The target was a bacterial GIY-YIG domain-containing protein.

Target sequence: MARGGYTYIMTNKAHGVLYIGVTANLAARVLQHRNGTGSTFCKRYGLTCLVLVEPHDDMTLAIARKKALKVWKREWKIRLIEGSNPDWRDLSDLIA

Starting nanobody, numbered sequentially: EVQLVESGGGLVQAGGSLRLSCVASGISISKTLLAWYRQPPGNERDWVATIYRSTTSYADSVKGRFTVSRDNAKNTLYLQMNSLEPEDTATYYCWDLAHAIWGQGTLVTVSS

All structures and effects described here are unverified predictions from a model, not measurements.

Seemingly, the L33E+T55Y mutant's predicted affinity was far lower than that of the starting design, the first running best. In the binder's CDR2, T55 had lain against target P86 and hydrogen-bonded to D87, while L33 in CDR1 had grazed target L91 and L94. The mutant had no reliable binding pose. Either a charge beside those leucines or a bulky ring replacing threonine could have been responsible.

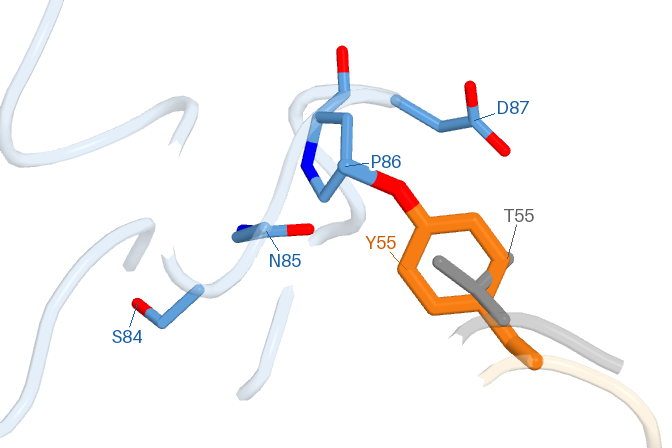
T55Y near target S84, N85, P86 and D87, with the old side chain gray, the new one orange and target residues blue. Each close-up shows one of several predicted models, with close polar atoms joined by dashes; the text goes by what most predictions agree on, which may be fewer bonds.

Next, Y52D+R53V+T55L was examined, and predicted binding was greatly diminished. The binder's Y52 had rested on target R89 and L94, and its R53 on R89, despite their like charges. No convincing pose emerged. Leucine could not supply the side-chain hydrogen bond of T55, but that was only one of three possible causes.

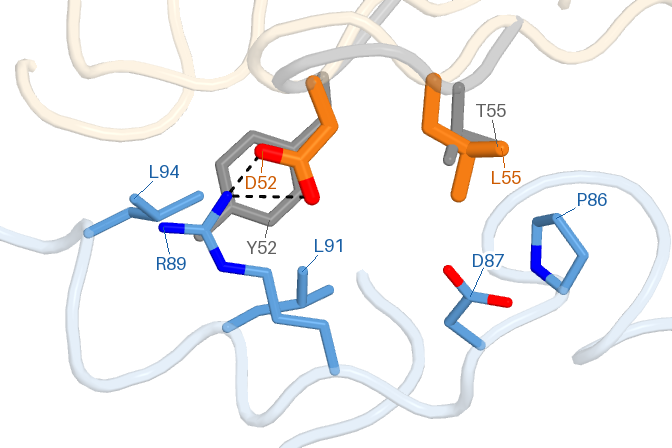
Y52D and T55L near target P86, D87, R89, L91 and L94.

When K31R+Y58F+L97F was modelled, it came out far behind the running best. The binder's K31 and Y58 had only brushed the target, whereas L97 in CDR3 had nestled against target V53 and L91. The model could not place the mutant confidently, perhaps because a rigid ring fitted that hydrophobic patch poorly, although L97F was not tested alone.

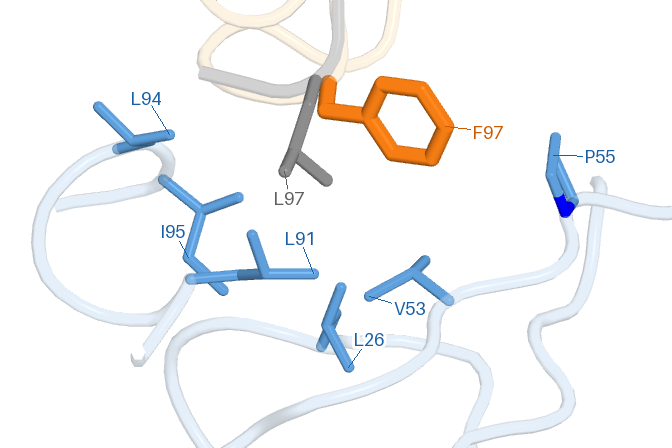
L97F near target L26, V53, P55, L91, L94 and I95.

The binder with A98T was predicted to underperform the running best by a wide margin. The backbone of A98, in CDR3, had hydrogen-bonded to that of A96, the last residue of the target chain. With threonine no dependable pose remained, suggesting that a branched side chain hindered this close approach.

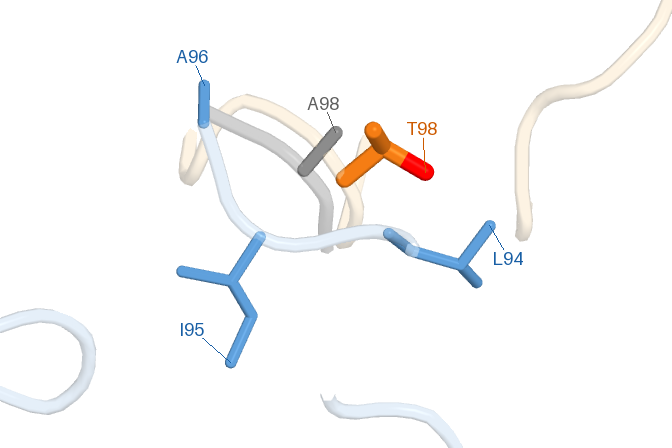
A98T, overlaid on the earlier pose, near target L94, I95 and A96.

Computed against the running best, L33E+Y52F+R53S was strongly negative for binding, and its pose was uncertain. Phenylalanine retained the ring that had met target R89 and L94, and serine removed a like charge near R89. Glutamate again stood where the binder had faced two target leucines, making it a suspect, though never an isolated one.

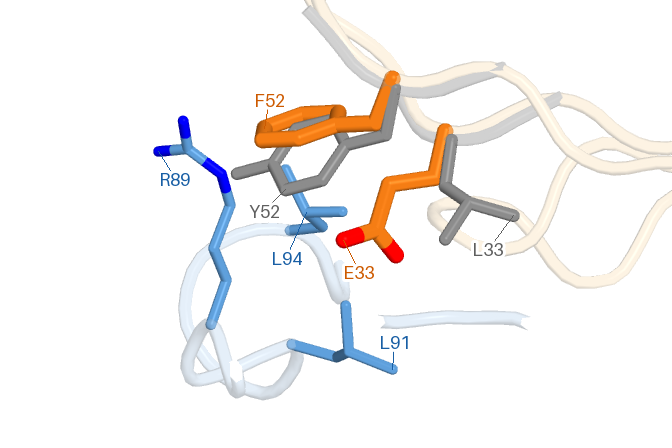
Y52F and L33E, overlaid on the earlier pose, near target R89, L91 and L94.

The mutant L33I+Y52R+S57T was classed as sharply affinity-reducing in the model. The binder's S57 had touched target S84 and hydrogen-bonded to the backbone of G83. No trustworthy pose was found. Arginine at binder position 52 might have been repelled by target R89, but the two new β-branched residues could also have interfered.

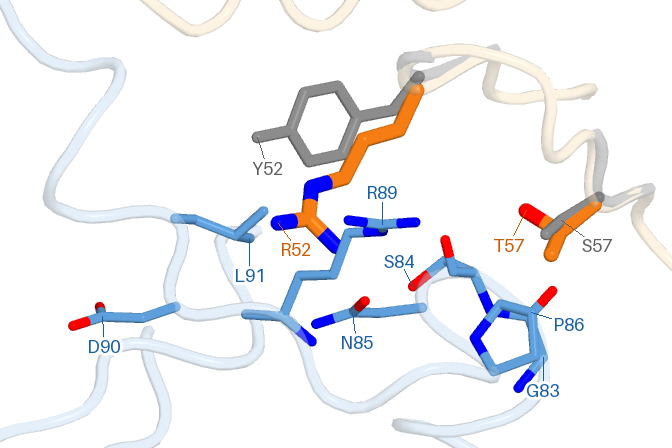
Y52R and S57T, overlaid on the earlier pose, near target G83, S84, N85, P86, R89, D90 and L91.

The T50P mutant's predicted affinity fell far below that of the running best. The binder's T50 had scarcely reached target S84, so lost contact hardly explained the lack of a credible pose. Proline has no backbone NH and may have distorted the strand leading into CDR2.

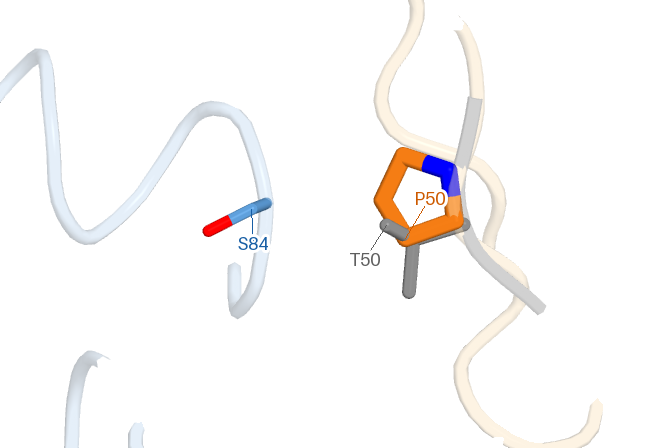
T50P, overlaid on the earlier pose, near target S84.

Here A100L was examined, and predicted binding was enhanced. The binder's A100, in CDR3, had only skimmed target M1 and Y6, but leucine packed against Y6 and L26, apparently filling a hydrophobic space that alanine left open. The binder's L33 and L97 also settled onto target L94. This mutant became the running best.

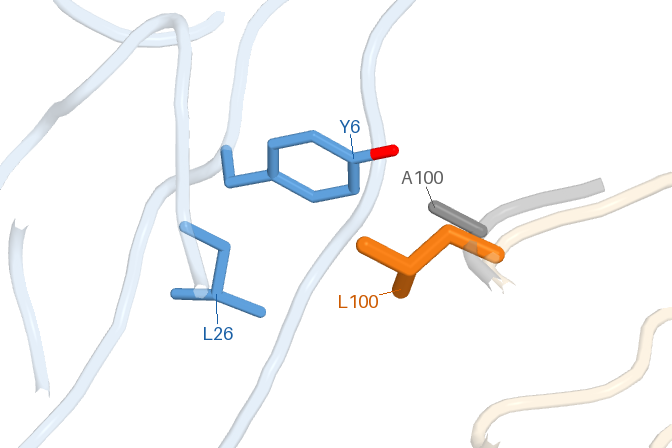
A100L near target Y6 and L26.

When Y52W+A98F+L100F was modelled, it finished far behind the new running best, without a reliable pose. Larger aromatic side chains had replaced the binder residues facing target R89 and L94, A96, and Y6 and L26, respectively. Crowding was plausible at any of these sites.

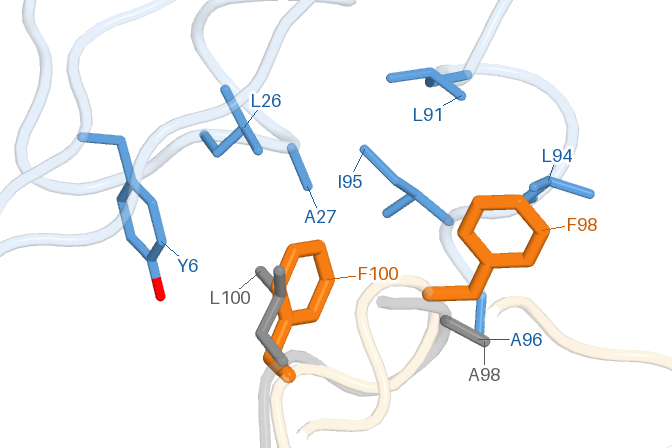
L100F and A98F, overlaid on the earlier pose, near target Y6, L26, A27, L91, L94, I95 and A96.

The binder with A98D was predicted to fall well short of the running best. The backbone pairing with target A96 gave way to an uncertain pose. As with threonine, size may have mattered, and aspartate could also have been repelled by the carboxylate ending the target chain.

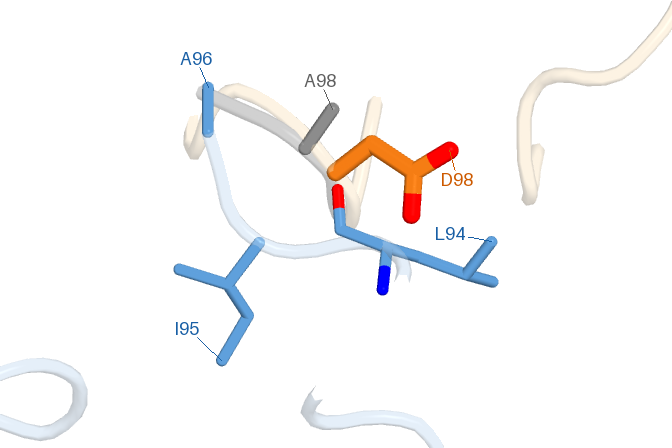
A98D, overlaid on the earlier pose, near target L94, I95 and A96.

Computed against the running best, Y52S was strongly negative for binding. The binder's tyrosine had covered target R89 and L94, whereas serine made no lasting contact. A small polar side chain seemed to offer too little to this partly hydrophobic surface.

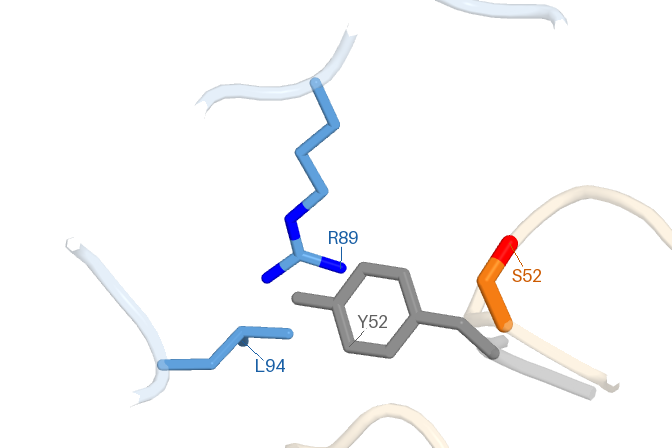
Y52S near target R89 and L94.

The mutant R53K+H99Y was classed as affinity-enhancing in the model. In CDR3, tyrosine lay against target A96, which histidine had by then only grazed. Binder position 53 made no stable contact before or after, and the binder's S57 lost its hydrogen bond to target G83. The added packing was the likelier benefit, though the mutations were not separated here. Both joined A100L in the running best.

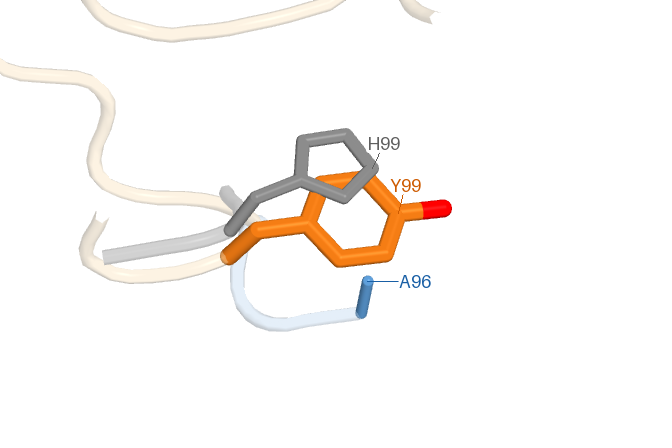
H99Y near target A96.

The L33Y+Y52E+I101R mutant's predicted affinity was lower than that of the running best. The binder's Y33 reached target L91 as well as L94, and its E52 kept the tyrosine's contacts while adding a salt bridge to target R89. In CDR3, however, R101 lost the contact that isoleucine had made with target M1. That loss, or the cost of burying charge, may have outweighed the gains.

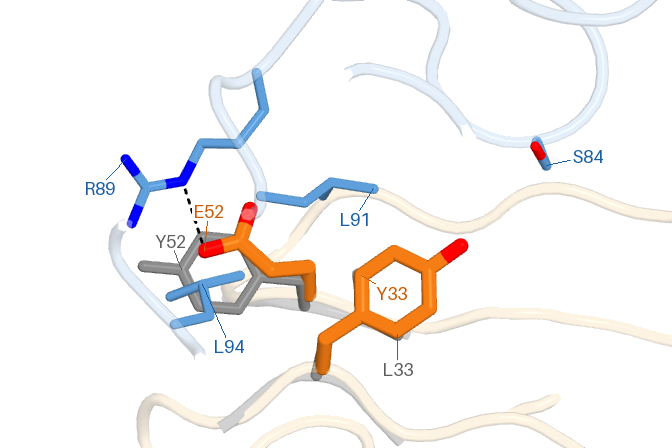
Y52E and L33Y near target S84, R89, L91 and L94.

Next, L34M+A98S was examined, and predicted binding was diminished. The binder's S98 preserved the backbone pairing with target A96 and added a hydrogen bond to the backbone of L94. Position 34, in CDR1, stayed clear of the target. Meanwhile, binder L33 slipped off target L94 and binder L97 off I95, so the new bond may not have repaid the lost packing.

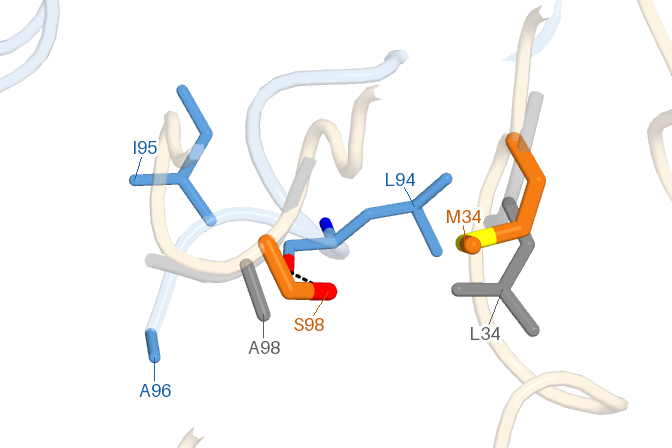
A98S and L34M, with target L94, I95 and A96.

When A98E+Y99H was modelled, it came out far behind the running best. The binder's E98 kept the backbone bond to target A96 and leaned on L94, but the restored H99 hardly reached A96 and the pose shifted. Another acid near the target's terminus and the loss of tyrosine packing could both have contributed.

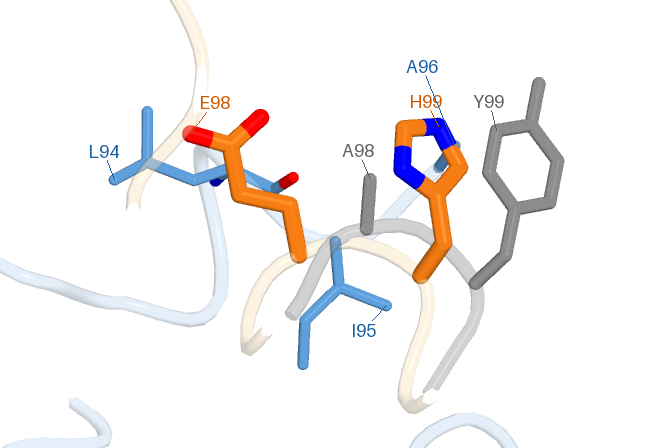
A98E and Y99H near target L94, I95 and A96.

The binder with L34M+Y52V+A98S was predicted to outbind the running best. Its S98 again bonded to the backbones of target L94 and A96, and its M34 made no steady contact. Valine only brushed target R89 and L94, and binder L33 again left L94, but binder K53 now packed on target R89 and binder L97 on target V53. Because L34M+A98S alone had lost ground, Y52V made the difference in this background. Perhaps a compact hydrophobic residue let its neighbours settle closer while retaining a little of the contact that S52 had lacked. All three mutations were kept.

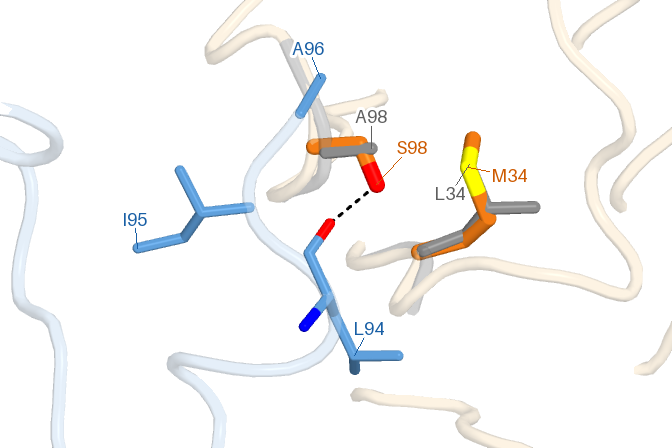
A98S and L34M, with target L94, I95 and A96.

The best design overall thus carried L34M+Y52V+R53K+A98S+H99Y+A100L. It had a confidently modelled interface and was predicted to bind far better than the starting nanobody.

Final sequence: EVQLVESGGGLVQAGGSLRLSCVASGISISKTLMAWYRQPPGNERDWVATIVKSTTSYADSVKGRFTVSRDNAKNTLYLQMNSLEPEDTATYYCWDLSYLIWGQGTLVTVSS

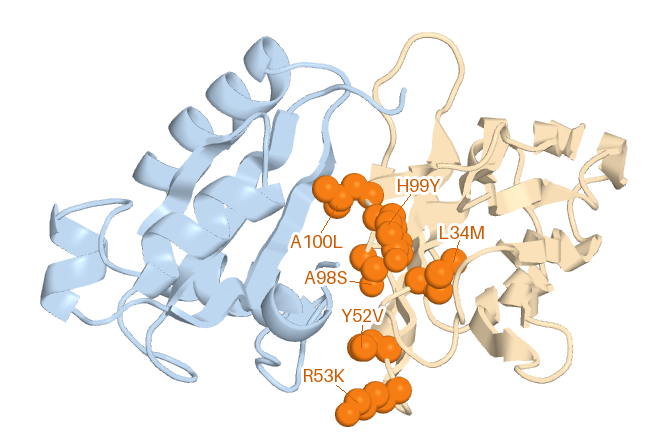
The final complex, with the target pale blue, the binder pale orange and the mutated side chains as orange spheres.

For this target, the predictions favored a largely hydrophobic CDR3: W95 on target V53 and P55, L97 on V53, L91 and L94, Y99 on A96, and L100 on Y6 and L26. Binder position 98 needed to be small, alanine or serine, with its backbone paired to target A96. The binder's framework supported these contacts, with Y37 and W102 on target P55, W47 on G83 and S84, E44 on H56 and L61, and R45 and Y93 on M1.

In CDR2, the favored designs kept T55 hydrogen-bonded to target D87 and S57 against S84. Position 52 suited tyrosine or, alongside M34 and S98, valine. The predictions argued against serine at binder position 52, proline at 50, and threonine or aspartate at 98. Charges at 33, 52 or 101 and phenylalanine at 97, 98 or 100 were suspect only from combined mutants. An extra salt bridge or hydrogen bond did not by itself ensure better predicted binding.